# Refining a helical minibinder against a DUF5659 protein

The target is a DUF5659 domain-containing protein from Arcobacteraceae, and the sequence used here may be just one domain of it. The site is a stretch of strands and neighbouring loops, which a 74-residue minibinder meets with two helices.

Target sequence: MNNKTTHLINILTQLLDGKKLSSIDIRASNSNQYFCTIKNNGIELIEVIKPNLTNRGYHLERRLNLSDDNLKKAKQYLDKLKGIV

Starting binder: NNYPILSKEEIKDAELLIKILEKQEEIMSDIFEALVETAKSKKVQKEINSIAKDYFKAVNSVLRILEKMIKKSQ

Backbone model:
């Protein structure tokens, strides 16, 4: 299992748990690419600009859209990433 | 540009102003989140986030100026 797939599994699992995530929550360089990959697979994220806690910047916070259809898509994608068809 | 040297009283005022603006950012962040959550289209969500970005950019610029004034005055 490659590094990208491991990060996608971790992110999707947390999103399905109802967590709100940003790039700072992901221990990987260019972590925004993983959120882009998730969206490109048809999974809807709610994205909100938030101020940074430690400097005078801002960041994008994401969580999963909780509609039944979107939850099914996210679970199916997670199963695909884990090799569960 | 040359920032003014603040008196002890003015430093206390600037520190209070920083706390007020930080609280305003917290409140506005909650408002922007509520607006994004109620928006029915991706276009409207993008517009709300664009406004939020401009708001935080402007307020953070003021905060950085206040911090530089305090630092110069100590």
């Amino acid at each position: 299992m490659n590094n990208k797939t491991t990060h996608l599994i971790n992110i999707l699992t947390q999103l399905l748990d109802g967590k709100k995530l940003s790039s700072i929550d992901i221990r990987a360089s260019n972590s925004n690419q993983y959120f882009c990959t998730i969206k490109n697979n048809g999974i809807e994220l709610i994205e909100v600009i938030k101020p940074n806690l430690t400097n005078r910047g801002y960041h994008l916070e994401r969580r999963l859209n909780l509609s039944d259809d979107n939850l099914k898509k996210a679970k199916q994608y997670l199963d695909k990433l884990k090799g569960i068809v | 540009n040359n920032y003014p040297i603040l008196s002890k009283e003015e430093i206390k005022d600037a520190e209070l102003l920083i706390k007020i603006l930080e609280k305003q950012e917290e409140i506005m962040s909650d408002i922007f989140e509520a607006l994004v959550e109620t928006a029915k289209s991706k276009k409207v969500q993008k517009e709300i986030n664009s406004i939020a970005k401009d708001y935080f950019k402007a307020v953070n610029s003021v905060l950085r100026i206040l911090e530089k004034m305090i630092k110069k005055s100590q």

Every structure and binding outcome here is a computed prediction, and none comes from an assay.

At the start, the binder's first helix lies across target Val48 and Pro51 and forms salt bridges with target Lys20, Lys50, Arg56 and Arg63. The second helix runs from target Glu44, past Ile49 and Tyr58, to the loop holding Arg56 and Gly57. Each trial alters the best design so far, called the template, and is judged against it. Changes are always made in the binder.

## The first helix and the target's Arg56 loop

Trial 1 puts alanine in place of Ser29, leucine in place of Val36 and isoleucine in place of Glu37, a set that is expected to hurt binding. All lie on the first helix. Ser29 rests against target Pro51, which alanine only grazes. Leu36 still meets target Val48, and Ile37 stays against target Arg63 without the salt bridge. On the second helix, binder Asn49 loses its hydrogen bond to the backbone of target Ile49, and binder Ala52 loses its packing there, so the changes may disturb how the whole binder sits.

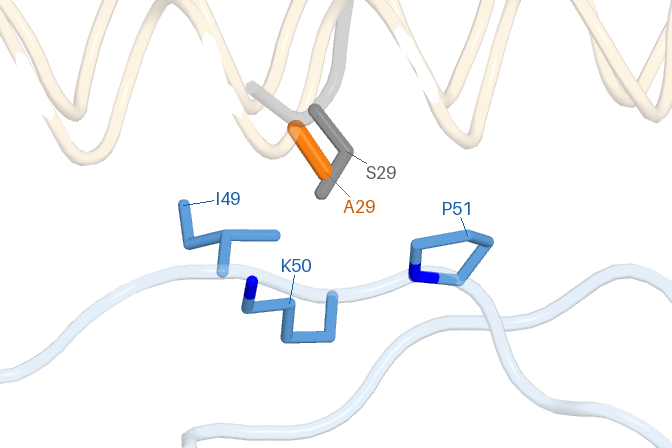
Alanine in place of Ser29 near target Ile49, Lys50 and Pro51, with the old side chain in gray, the new one in orange and target residues in blue. Throughout, dashed lines are the polar contacts of just the one model drawn; only those that persist from model to model count as bonds in the text.

Trial 2 combines alanine in place of Ser29, glutamine in place of Asn60 and isoleucine in place of Arg64. It is expected to hurt. This time Ala29 keeps the contact with target Pro51. On the second helix, Asn60 and Arg64 both hydrogen-bond to the backbone of target Arg56, and neither replacement does, though Gln60 retains the bond to target Gly57. A looser hold on the loop is a possible cause, but no one change can be singled out.

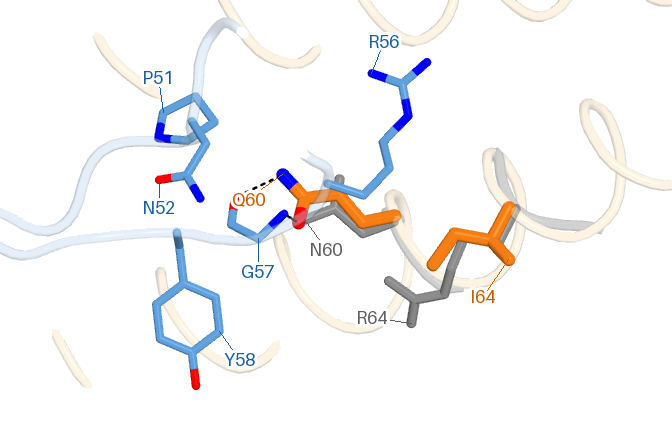
Glutamine in place of Asn60 and isoleucine in place of Arg64, with target Arg56, Gly57 and Tyr58.

In trial 3, leucine in place of Glu22, glycine in place of Ala52 and aspartate in place of Glu67 are together expected to hurt. Asp67 keeps a salt bridge with target Arg56, while the uncharged Leu22 gives one up. Without alanine's methyl group, position 52 hardly reaches target Ile49, and glycine also tends to destabilize helices. New contacts from binder Phe32 to target Ile49 and from binder Asn49 to target Val48 apparently do not compensate.

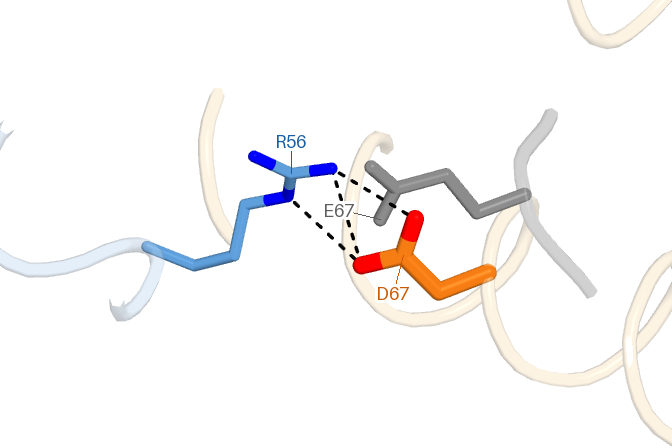
Aspartate in place of Glu67 beside target Arg56.

## The strands at Ile49 and Arg63, and the adjoining loop

Trial 4 brings tyrosine in place of Lys42, leucine in place of Ala52 and tryptophan in place of Phe56, which is expected to hurt. Lys42 pairs with target Glu44 and bonds to the backbone of target Leu45; tyrosine trades these for a hydrogen bond to target Glu47. Trp56 keeps the phenylalanine's contacts, reaches target Lys50 and bonds to the backbone of target Ile49. Yet Leu52 touches Ile49 less than alanine does, a reminder that a bigger side chain need not pack better.

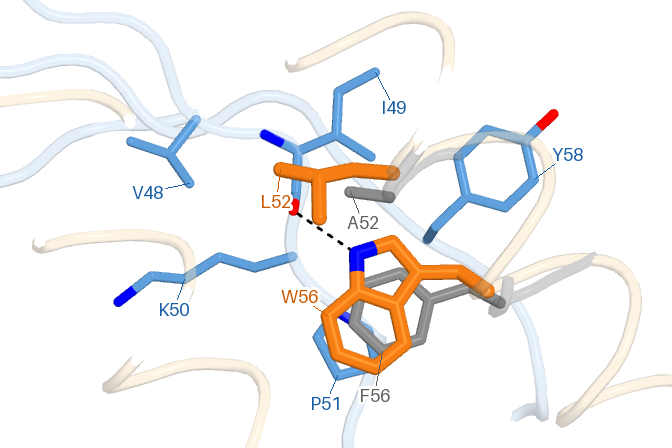
Tryptophan in place of Phe56 and leucine in place of Ala52, with target Val48 through Pro51 and Tyr58.

Trial 5 makes one change, valine in place of Glu37, and it is expected to help. The glutamate lies against target Arg63 and forms a salt bridge with it, whereas valine only brushes it. These contacts do not explain the gain, but they show that a modelled salt bridge can be dispensable, perhaps because exposed charges are already well served by water. The design with Val37 becomes the template.

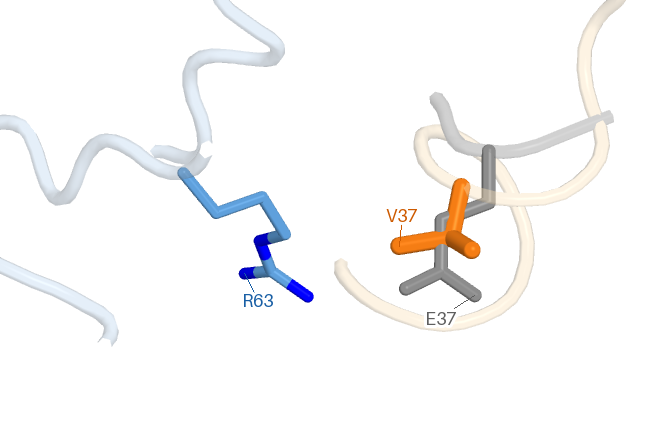
Valine in place of Glu37 beside target Arg63.

Glutamine in place of Asn60, alone in trial 6, is expected to make little difference. The longer amide still bonds to the backbone of target Gly57 and now packs against that residue too. Bonds to the backbone of target Arg56 disappear, both from this position and from binder Arg64. The gains and losses may cancel, and the template keeps Asn60.

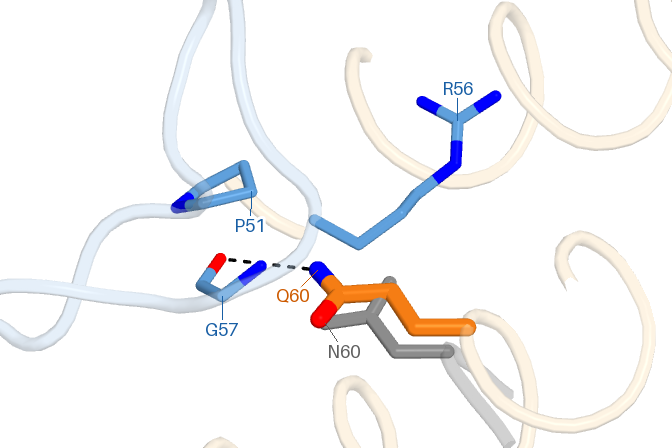
Glutamine in place of Asn60, with target Pro51, Arg56 and Gly57.

Trial 7 tests glutamine in place of Ala52, which is expected to hurt badly. Glutamine still touches target Ile49, but binder Asn49, about a helical turn away, loses both its packing and its backbone hydrogen bond there. Binder Lys57 also comes off target Tyr58. A long polar side chain probably does not fit where the helix runs close to this hydrophobic strand residue. The glycine and leucine trials, though mixed with other changes, are consistent with a space suited to a methyl group.

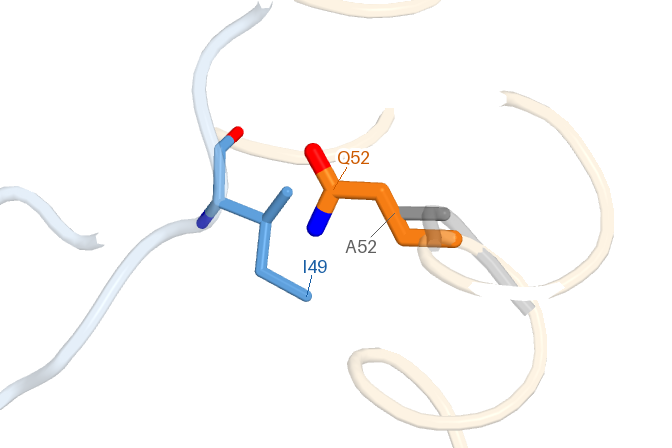
Glutamine in place of Ala52 beside target Ile49.

With glutamine in place of Glu33, alanine in place of Val37 and tyrosine in place of Phe56, trial 8 is expected to hurt greatly. Glu33 forms salt bridges with a basic patch made of target Lys20, Lys50 and Arg63. Glutamine has nearly the same shape and hydrogen-bonds to the lysines, but it has no charge. Ala37, like valine, scarcely meets Arg63, and Tyr56 keeps the ring's contacts. The missing charge is therefore the likeliest cause, although binder Ala52 also slips off target Ile49.

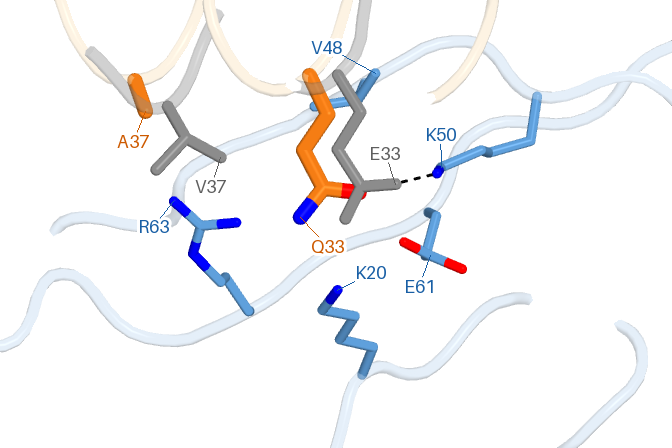
Glutamine in place of Glu33 and alanine in place of Val37, with target Lys20, Val48, Lys50, Glu61 and Arg63.

## From target Pro51 to Tyr58

Trial 9 uses threonine in place of Ser29, isoleucine in place of Val37 and tyrosine in place of Arg64. The combination is expected to hurt. Thr29 keeps the contact with target Pro51 and adds one with Lys50, while Ile37 remains at the fringe of target Arg63. The clearest loss is at position 64, where arginine lies along target Arg56 and bonds to its backbone, but tyrosine finds no lasting partner.

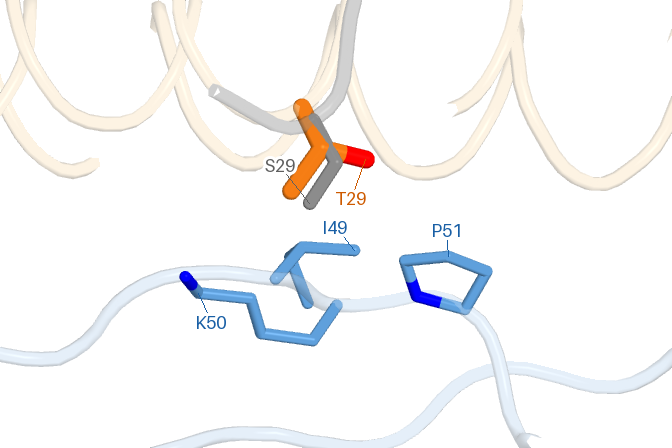
Threonine in place of Ser29, with target Ile49, Lys50 and Pro51.

In trial 10, glutamine in place of Glu25, proline in place of Lys57 and aspartate in place of Glu67 are expected to leave binding about the same. Position 25 only skims target Pro51 either way, Pro57 still meets target Tyr58, and Asp67 holds the salt bridge to target Arg56. Proline usually strains a helix, and binder Asn49 loses its bond to the backbone of target Ile49, yet no net cost appears. The template stays as it is.

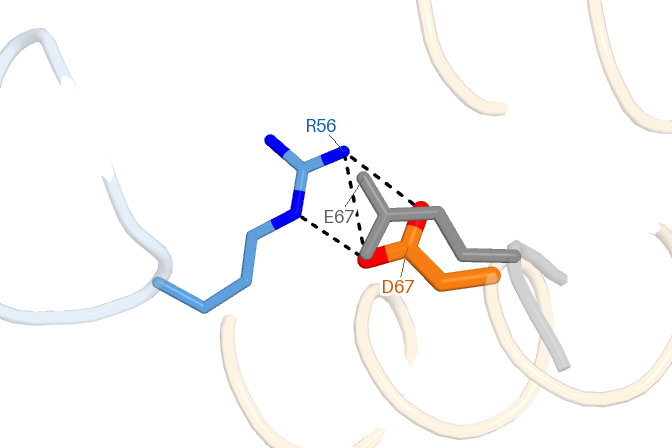
Aspartate in place of Glu67, shown with target Arg56.

Trial 11 introduces aspartate in place of Glu22, arginine in place of Lys53 and methionine in place of Asn60, and is expected to hurt. Asp22 keeps the salt bridge to target Arg56 but no longer packs against it, and Arg53 meets target Tyr58 as lysine does. Met60 spreads over target Arg56, Gly57 and Tyr58 without the amide's hydrogen bonds to the backbone. Since glutamine is tolerated here, losing the amide plausibly contributes, as may the lost packing of binder Arg64 against target Arg56.

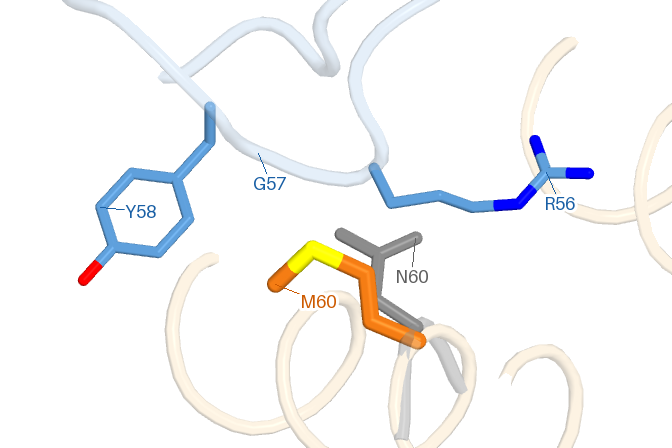
Methionine in place of Asn60, with target Arg56, Gly57 and Tyr58.

For trial 12, the changes are glutamate in place of Asp13, methionine in place of Lys53 and aspartate in place of Glu67. They are expected to be roughly neutral, and none is carried forward. Position 13 makes no consistent contact with the target, and Asp67 again pairs with target Arg56. Methionine leans on target Tyr58 just as lysine does, suggesting that this contact needs a long side chain more than a charge.

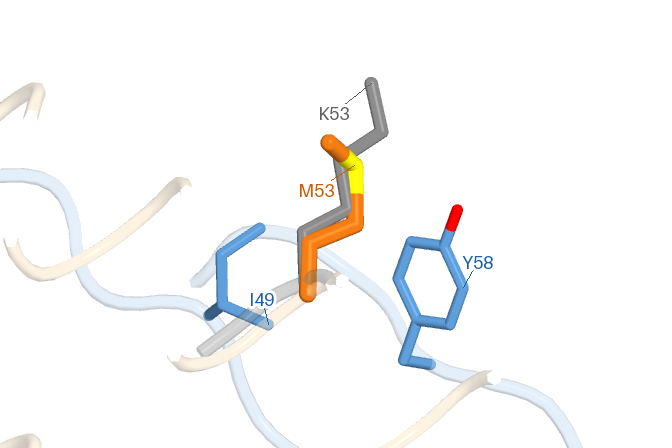
Methionine in place of Lys53, with target Ile49 and Tyr58.

## The target's basic patch and the loop at Asn55 and Arg56

Trial 13 sets aspartate in place of Glu22, leucine in place of Ser29 and arginine in place of Glu33, which is expected to hurt severely. The binder can no longer be placed reliably on the target, so its new contacts are unknown. The old ones suggest a reason: arginine would bring a positive charge to target Lys20, Lys50 and Arg63, turning attraction into repulsion. Leucine may also crowd target Pro51.

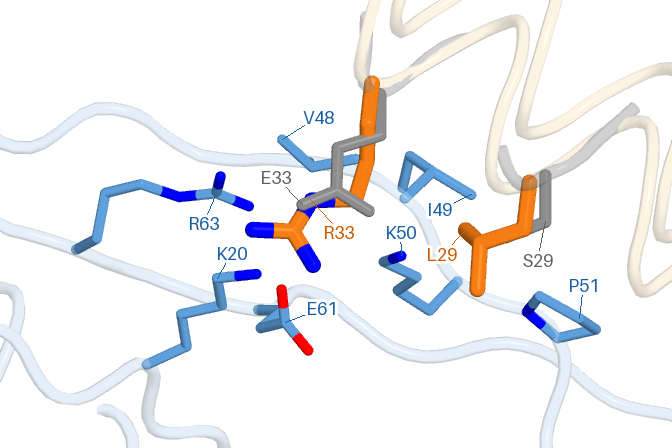
Arginine in place of Glu33 and leucine in place of Ser29, laid onto the template's pose, with target Lys20, Lys50, Pro51 and Arg63.

Methionine in place of Glu25, glutamine in place of Asn60 and alanine in place of Leu63 make up trial 14, and together they are expected to help. Leu63 lies against target Arg56, whereas Ala63, like Met25, only grazes target Asn55. Gln60 packs against both loop residues and keeps the backbone bond to target Gly57. Binder Arg64 moves its backbone bond from target Arg56 to Asn55, and binder Glu22 loses its salt bridge. Farther away, binder Ser29 gains a hydrogen bond to target Lys50, and binder Lys53 reaches target Ile49.

Glutamine alone is neutral, so the gain seems to need at least one of the other changes. Perhaps the smaller side chain at position 63 lets the loop settle differently. All three changes enter the template.

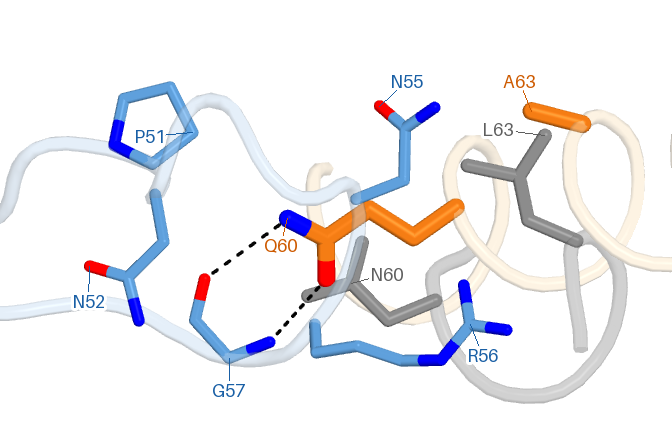
Glutamine in place of Asn60 and alanine in place of Leu63, with target Asn55, Arg56 and Gly57.

Trial 15 has aspartate in place of Glu22, leucine in place of Glu33 and asparagine in place of Phe56. This is expected to hurt a great deal, and no dependable bound arrangement emerges. Leucine cannot form the salt bridges of Glu33, and small, polar asparagine is a poor substitute for a ring covering target Ile49 and Pro51. Either loss, or both, could be responsible.

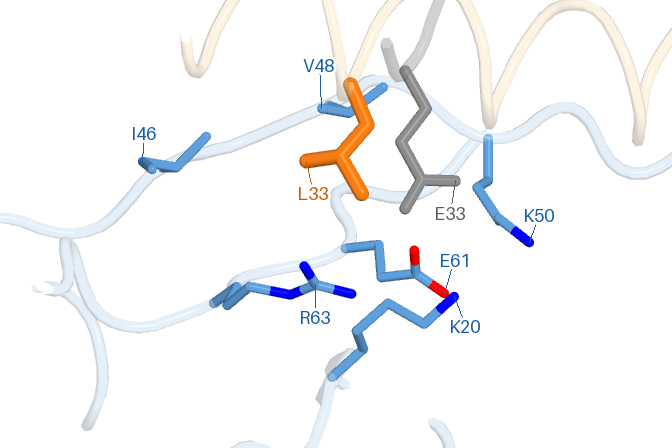
Leucine in place of Glu33, with target Lys20, Val48, Lys50 and Arg63.

In trial 16, aspartate in place of Glu22, serine in place of Thr38 and lysine in place of Arg64 are expected to help. In the template, Glu22 makes only a glancing contact with target Asn55, while Asp22 forms a salt bridge with target Arg56. Lys64 stays against Arg56, giving up the backbone bond to Asn55 but also the close approach of like charges seen with arginine. Position 38 stays clear of the interface. Better charge pairing around target Arg56 is a reasonable reading, though no change is tested alone. All three are kept.

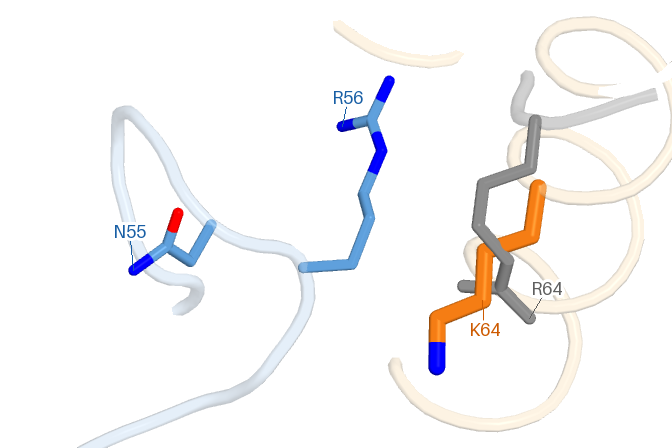
Lysine in place of Arg64, with target Asn55 and Arg56.

## The whole interface

The best design is the one from trial 16, which differs from the start by Asp22, Met25, Val37, Ser38, Gln60, Ala63 and Lys64. Together these changes are expected to help binding greatly, and the interface is predicted with confidence.

Final binder: NNYPILSKEEIKDAELLIKILDKQMEIMSDIFEALVVSAKSKKVQKEINSIAKDYFKAVQSVAKILEKMIKKSQ

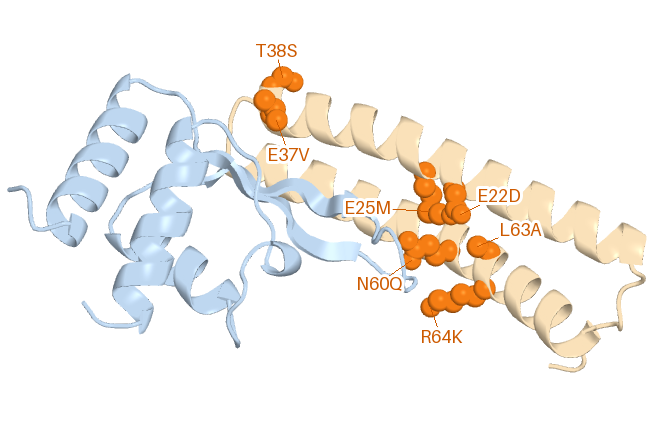
The final complex, with the target in pale blue, the binder in pale orange and side chains that differ from the start as orange spheres.

On the first helix, the predictions favor a negative charge at position 33, where glutamate faces target Lys20, Lys50 and Arg63. Every variant lacking it fares far worse, although each carries other changes too. Nearby, they favor valine over glutamate at 37, and they retain a small polar serine at 29 by target Lys50 and Pro51 and a valine at 36 on target Val48.

On the second helix, the favored design surrounds target Ile49 with an asparagine at 49 that bonds to the strand backbone, a small alanine at 52 and an aromatic ring at 56. Binder Lys42 holds the backbone of target Leu45, while positions 53 and 57, on target Tyr58, appear more forgiving. At the loop, the predictions favor an amide at 60 for the backbone of target Gly57, acidic side chains at 22 and 67 for target Arg56 and, in combination with these, alanine at 63 and lysine at 64.

The predictions argue most strongly against a neutral or positive residue at 33 and a long side chain at 52. More tentatively, they also disfavor hydrophobic replacements at 60 and 64.